Designing a Nanobody Against a Group 1 Truncated Hemoglobin

Target, Group 1 truncated hemoglobin: MMTRWLRYSLLCVLTLSACATTQPRQTLYEELGGQPGIEALVETMLSRIADDPRIVEHFARVNIVMLNERLVQKFCHVADGPCPDTAKSMAQAHQHMAIREDDFNALVEDLNWAMDQRNIPRRTQNRLLARLAAMHGEIVNH

Starting nanobody, numbered sequentially along the chain: QVQLQESGGGLVQPGGSLRLSCAASGTIKIHALMGWYRQAPGKERELVASILKKIGTYYAESVEGRFTISRDNVKNTLYLQMNSLKPEDTAMYYCRDYKSKSWGQGTQVTVSS

Structure prediction before any mutation:
Amino acid sequence: MMTRWLRYSLLCVLTLSACATTQPRQTLYEELGGQPGIEALVETMLSRIADDPRIVEHFARVNIVMLNERLVQKFCHVADGPCPDTAKSMAQAHQHMAIREDDFNALVEDLNWAMDQRNIPRRTQNRLLARLAAMHGEIVNH
Amino acid sequence: QVQLQESGGGLVQPGGSLRLSCAASGTIKIHALMGWYRQAPGKERELVASILKKIGTYYAESVEGRFTISRDNVKNTLYLQMNSLKPEDTAMYYCRDYKSKSWGQGTQVTVSS
């Protein structure tokens, strides 16, 4: 005869499994920590860029206040966050920087560094990079 | 939040120079992205210059070549060197710490003969 605690143990196992398997999948926006997480990521990335001699001169005379705001909006939109599409604004920012392919790789390395400093899981980092890579391919292939 | 205090404003003749300072109080350091704004009477506040760390400077077209933004992280202070001042530079000048979204209380610059 199974005891009452054995029945409760079976129910607890089933409920734990159901809660684990039925939990809503987070958006990339939520995985990045929402608006505050994205703001911190962009700040960390821009601070890293300022110390990166390979690319810092491309940001000379760039309105970094505006770039910060536009990067936050773009990352939010790309991550399925509650932000409007600002693709024209991002393209306008890139037109003023004259970025070459080798410089783009340095930007990606600085972003990766920033995501590591923010303790963003590798799976989440790869999701963001994949979406940003699709956008880069569209810009280059004009 | 970061408390910011501007100083160094005043009355100066056209062609003169002023150096504005923005000091943070308390234990909180000014953040990497800082800016100077100005507001003339009856106009909206406008960005004059910004700096990311000690490099990555930006200037509004109207002040390019005349103004220089800089920072001293030891003194926890942001600066704006203003040369070749013109009457149209007359405004209240504010510093901003972008991350904390803090403003200073402003310092008046008046350029007149």
């Amino acid at each position: 005869m199974m005891t009452r605690w054995l029945r409760y143990s079976l129910l607890c196992v089933l409920t734990l499994s159901a809660c684990a398997t039925t939990q809503p999948r987070q958006t990339l926006y939520e995985e990045l920590g929402g608006q505050p997480g994205i703001e911190a990521l962009v700040e960390t990335m821009l601070s890293r860029i300022a110390d990166d001699p390979r690319i810092v001169e491309h940001f000379a005379r760039v309105n970094i206040v505006m770039l910060n705001e536009r990067l936050v909006q773009k990352f939010c939109h790309v991550a399925d966050g509650p932000c409007p599409d600002t693709a024209k604004s991002m393209a306008q920012a890139h037109q003023h920087m004259a970025i070459r392919e080798d410089d783009f790789n340095a930007l990606v390395e600085d972003l990766n560094w920033a995501m590591d400093q923010r303790n963003i899981p590798r799976r989440t980092q790869n999701r963001l990079l994949a979406r940003l890579a699709a956008m880069h391919g569209e810009i280059v292939n004009h | 939040q970061v408390q910011l205090q501007e100083s160094g404003g005043g009355l100066v003749q056209p062609g003169g120079s002023l150096r504005l300072s923005c000091a943070a109080s308390g234990t909180i350091k000014i953040h990497a992205l800082m800016g100077w704004y100005r507001q003339a009477p009856g106009k909206e506040r406008e960005l004059v210059a910004s700096i990311l760390k000690k490099i990555g400077t930006y200037y509004a077209e109207s002040v390019e070549g005349r103004f220089t933004i800089s920072r001293d992280n030891v003194k926890n202070t942001l600066y704006l060197q203003m040369n070749s001042l013109k009457p149209e530079d007359t405004a209240m000048y504010y510093c901003r710490d972008y991350k904390s979204k803090s403003w200073g209380q402003g310092t008046q610059v008046t350029v007149s003969s």

All structures and binding outcomes described here were predicted by computation, and none was measured in an assay.

1. The edit Y58L, in CDR2 of the starting design, made predicted binding weaker. The binder's Y58 had rested against V62 and N63 in a target loop, but with leucine there the complex could not be modelled with confidence. Leucine is hydrophobic yet lacks a flat ring, so shape may have mattered. The starting design remained the template.

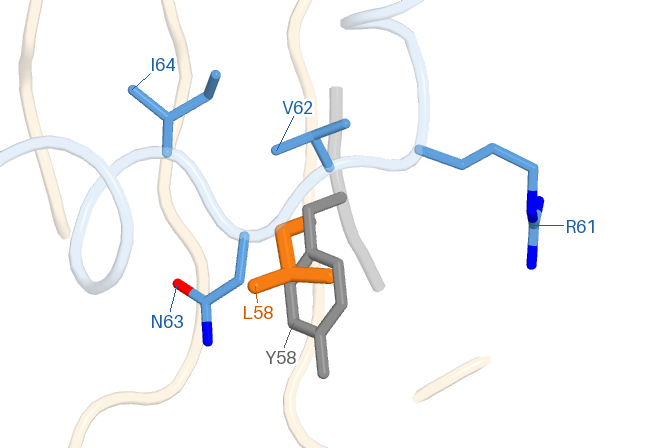
Y58L beside target residues R61 to I64, with the old side chain in gray, the new one in orange and the target in blue. The close-ups each come from a single predicted structure, whose polar contacts are dashed; the text counts only contacts that most of the models share.

2. With L33A/T57V/Y98D, predicted affinity fell, and the edits were dropped. In the template, L33 of CDR1 lay against target I64, V65 and N68, and T57 of CDR2 shared a backbone hydrogen bond with target R61. Y98 of CDR3 touched target V65, N68 and E69, hydrogen-bonding to the last. The variant had no reliable docked position. Two side chains had shrunk and an acid had been placed near E69, but their effects could not be separated.

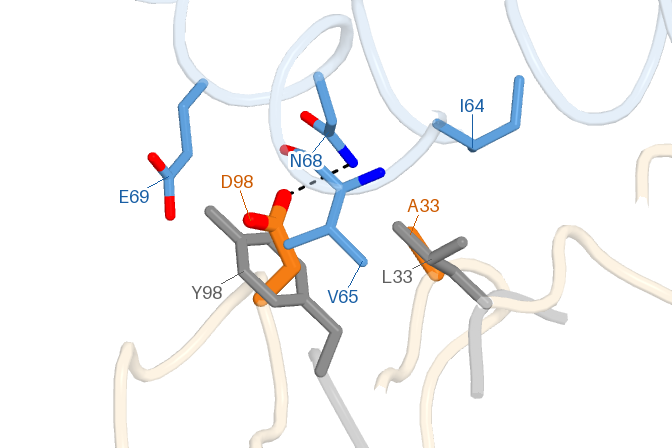
Y98D and L33A with target residues I64, V65, N68 and E69.

3. G56L was predicted to bind far better and became the template. Glycine at this CDR2 position had only grazed target I64, whereas leucine reached target A50, V56, F59 and I64. It probably filled vacant space over this hydrophobic patch, burying enough nonpolar surface to outweigh the contact that binder I55 lost with target V56.

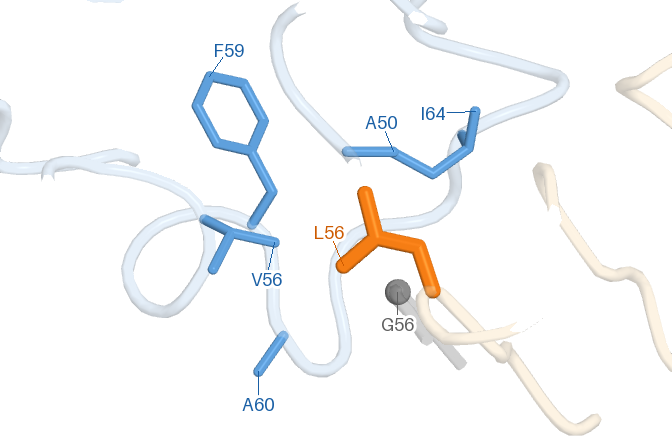
G56L with target residues A50, V56, F59 and I64.

4. Predicted affinity fell sharply with K53G. The CDR2 lysine had lain along target S47 and A50 and formed a salt bridge with D51, while glycine kept no lasting contact. Binder L56 also lost touch with target I64. A new hydrogen bond from the backbone of binder A32 to target E43 apparently could not compensate, and the template kept K53.

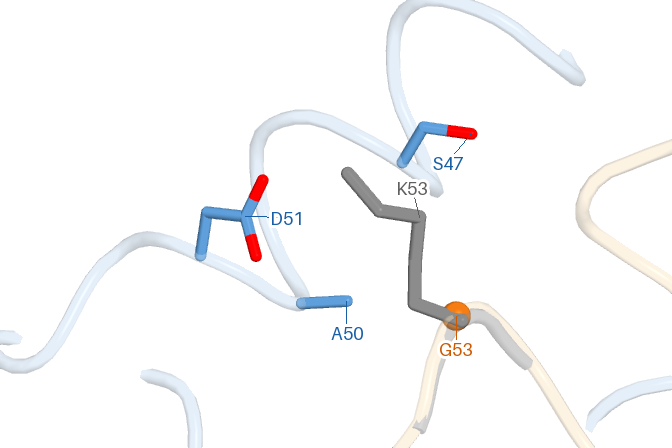
K53G with target residues S47, A50 and D51.

5. A32V/K53I/I55Y gave much weaker predicted binding and was set aside. In CDR1, V32 settled against target E43, which alanine had only brushed. I53 still covered target S47 and A50 but had no charge to pair with D51. Y55 found no stable partner, and binder K99 lost its packing against target E43. The missing salt bridge was a plausible cause, though it was not isolated.

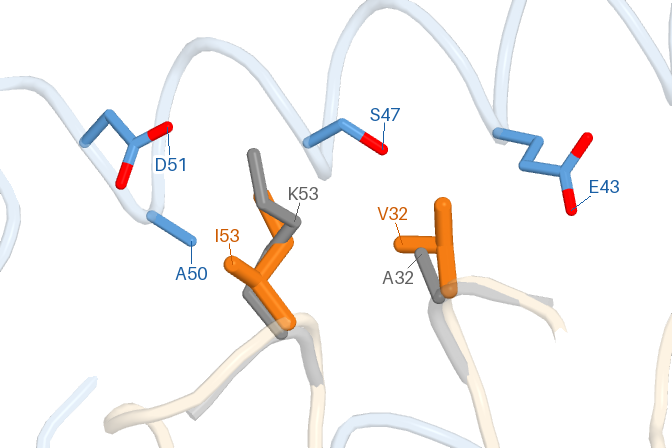
K53I and A32V with target residues E43, S47, A50 and D51.

6. The edit Y58I was predicted to bind much worse, so the tyrosine stayed. As in round 1, removing the ring that lay on target V62 and N63 left the binder's placement uncertain. Two aliphatic replacements had now behaved similarly, suggesting that hydrophobicity alone did not satisfy this loop.

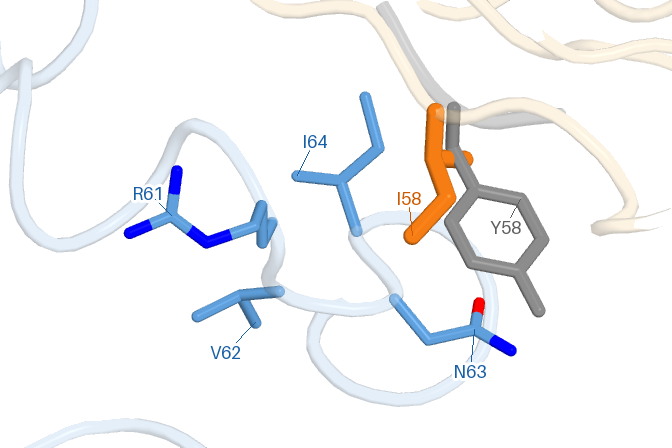
Y58I with target residues R61 to I64.

7. For A32P/L52F/L56Y, predicted affinity dropped steeply, and the template stood. P32 scarcely met target E43. In CDR2, F52 kept target L46 and I64 but exchanged A50 for S47, while Y56 kept all of leucine's partners and hydrogen-bonded to the backbone of target A50. Binder K53 gained a hydrogen bond to target S47 but left A50, and binder K99 lost both its packing and its salt bridge with target E43. The larger rings or the rigid proline may have shifted the binder, costing more than the new bonds returned.

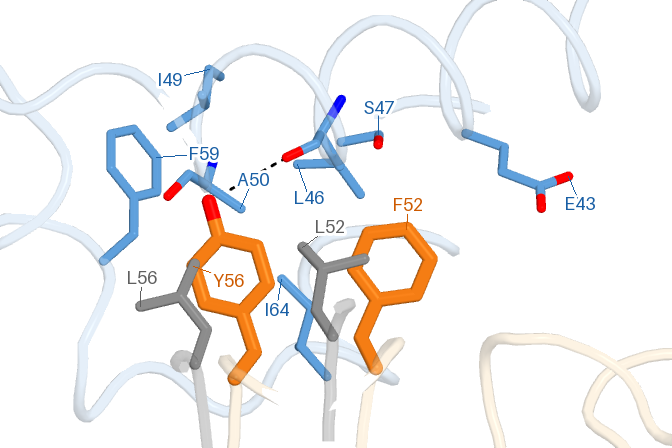
L56Y and L52F with target residues including L46, S47, A50, F59 and I64.

8. A32D made predicted binding stronger and was carried into the template. Alanine had made only glancing contact with target E43 and S47, and its methyl group could not form a hydrogen bond. Aspartate formed one with S47. A short polar side chain seemed well matched to this serine, even with the acidic E43 nearby.

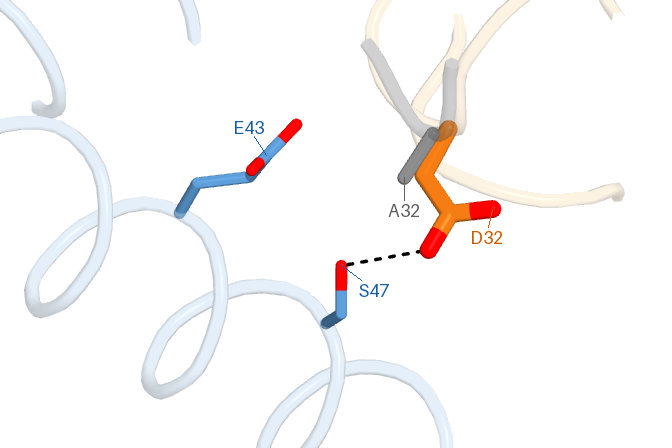
A32D with target residues E43 and S47.

9. Predicted affinity fell after L33I, which was not kept. Both side chains sat against target I64 and N68, and the variant even gained a salt bridge between binder framework residue E64 and target R61. The contacts therefore did not explain the decline. Isoleucine branches closer to the backbone and may have fitted CDR1 less comfortably.

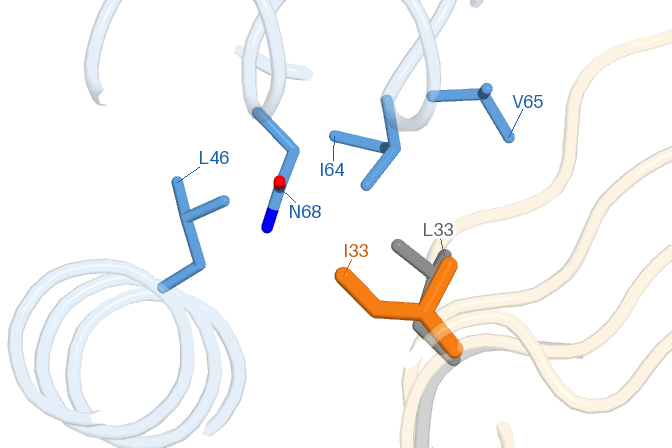
L33I with target residues L46, I64, V65 and N68.

10. Y58D was predicted to bind worse, leaving the template unchanged. Aspartate still touched target V62 and N63, so the partners alone did not account for the result. A small charged group presumably covered the valine less well than a ring and was more costly to remove from water.

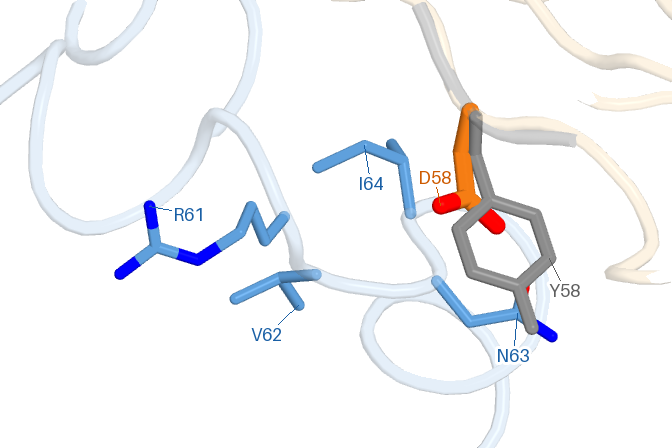
Y58D with target residues R61 to I64.

11. The CDR2 edits L52V/K53Q/I55M greatly weakened predicted binding and were discarded. V52 retained leucine's contacts with target L46, A50 and I64 and added S47, and M55 stayed as peripheral as isoleucine had been. The clearest change was at Q53, which held only target S47, giving up A50 and the salt bridge to D51. This again pointed to the lysine, without proving it responsible.

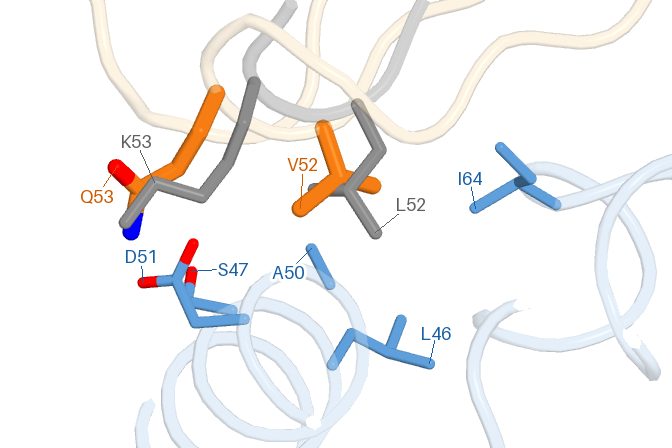
L52V and K53Q with target residues L46, S47, A50, D51 and I64.

12. With K53G/I55R/Y98E, predicted affinity fell a long way, and the edits were rejected. G53 lost the lysine's contacts, and R55 only skimmed target A50 and D51, so a positive charge two positions along did not restore the pairing. E98 touched target V65, as tyrosine did in this template, but added an acid beside an acidic stretch of the target. The salt bridge from binder E64 to target R61 reappeared, evidently without making up the loss.

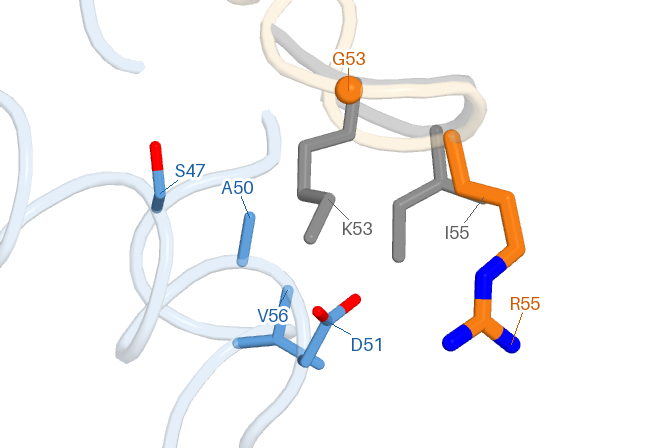
K53G and I55R with target residues S47, A50, D51 and V56.

13. K53Y left predicted binding much weaker, and lysine was retained. Where K53 had followed target S47 and A50 to pair with D51, tyrosine yielded no dependable model of the complex. Together with round 4, this suggested that a flexible, positive side chain suited the site better than either an empty space or a neutral ring.

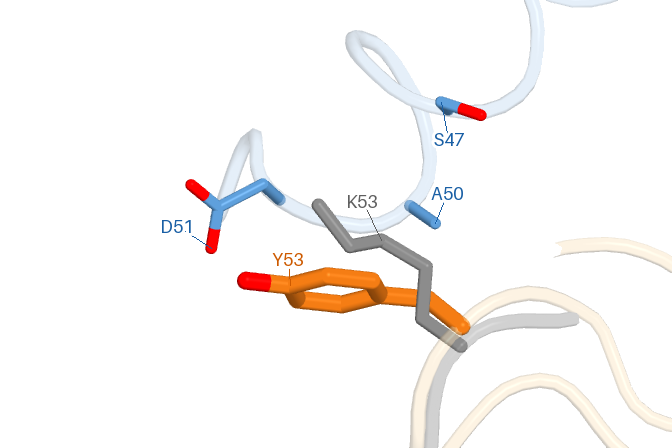
K53Y with target residues S47, A50 and D51.

14. K53G/I55R/K99L left predicted affinity essentially unchanged, so the template was kept. G53 again had no lasting partner, R55 merely brushed target A50, and binder L56 lost target V56. In CDR3, L99 gave up lysine's salt bridge with target E43 but spread across E39, A40 and E43. Binder D32 now leaned on E43, and the backbones of D32 and L33 both hydrogen-bonded to it. This variant differed from that of round 12 only at positions 98 and 99, so keeping Y98, introducing L99 or both appeared to offset the loss of K53.

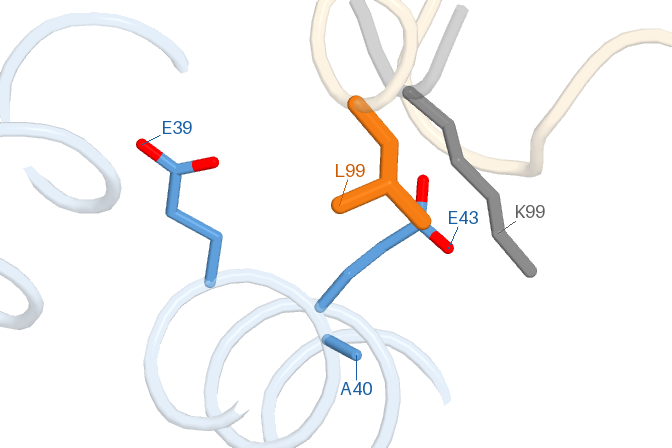
K99L with target residues E39, A40 and E43.

15. L33V/S50P/Y58F was predicted to bind far worse and went no further. In the template, L33 contacted target I64 and N68, S50 of CDR2 lightly touched target V65, and Y58 lay on target V62 and N63. The variant could not be placed confidently. Proline may have distorted the backbone, or valine may have been too short, but no single edit could be blamed.

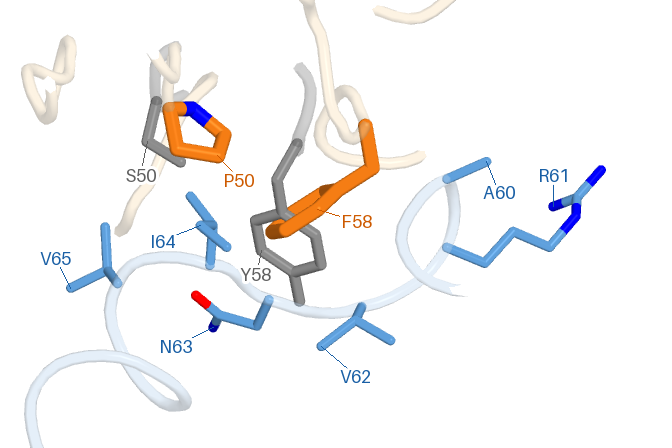
Y58F and S50P with target residues A60 to V65.

16. With Y58F/Y98N/K99L, predicted affinity rose, and the variant became the template. F58 preserved the contacts with target V62 and N63, suggesting that the tyrosine hydroxyl was dispensable. N98 only grazed target V65 and N68, and L99 traded the salt bridge for packing on target E39 and E43. Binder D32 gained packing on target S47 and a backbone hydrogen bond to E43, although the two acids now lay close together. That bond had also appeared in round 14, so replacing K99 may have freed E43 to engage CDR1. The gain could be credited only to the three edits together.

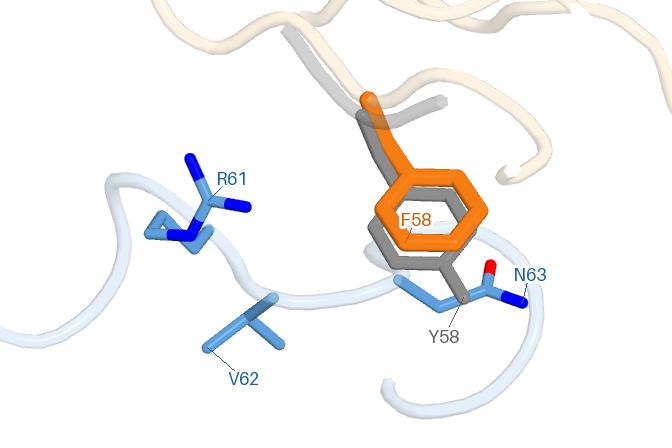
Y58F with target residues R61, V62 and N63.

The design from round 16 was the best overall. It carried A32D/G56L/Y58F/Y98N/K99L and was predicted to bind far better than the starting nanobody, with a confidently modelled interface.

Final sequence: QVQLQESGGGLVQPGGSLRLSCAASGTIKIHDLMGWYRQAPGKERELVASILKKILTFYAESVEGRFTISRDNVKNTLYLQMNSLKPEDTAMYYCRDNLSKSWGQGTQVTVSS

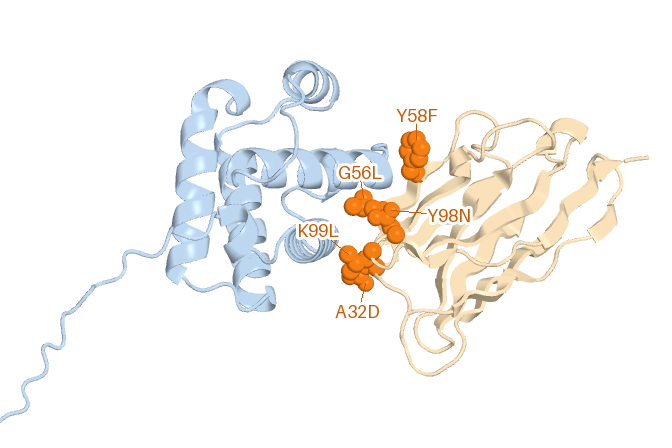
The whole final complex, with the target in pale blue, the binder in pale orange and side chains that differ from the start as orange spheres.

Against this target, the predictions favored a hydrophobic center with well-placed polar contacts around it. Leucine at binder position 56, covering target A50, V56 and F59, gave the largest predicted gain. Beside it, binder L52 lay on target L46, A50 and I64, and binder L33 on target I64, V65 and N68, with framework L47 also meeting V65. Binder position 58 did best with an aromatic ring against target V62 and N63.

At the rim, the predictions favored lysine at binder position 53 for target D51, and aspartate at 32 for target S47, with its backbone bonded to E43. Leucine at 99 suited target E39 and E43 in combination with other edits. Binder E64 and K101 completed the final interface through salt bridges to target R61 and E39, respectively.

The changes to avoid, by these predictions, were removing K53 without compensation, putting leucine, isoleucine or aspartate at 58, and exchanging L33 for isoleucine. Smaller residues at 33, rings at 52 and 56, acids at 98 and prolines at 32 or 50 were also disfavored, though less certainly, because they appeared only alongside other edits.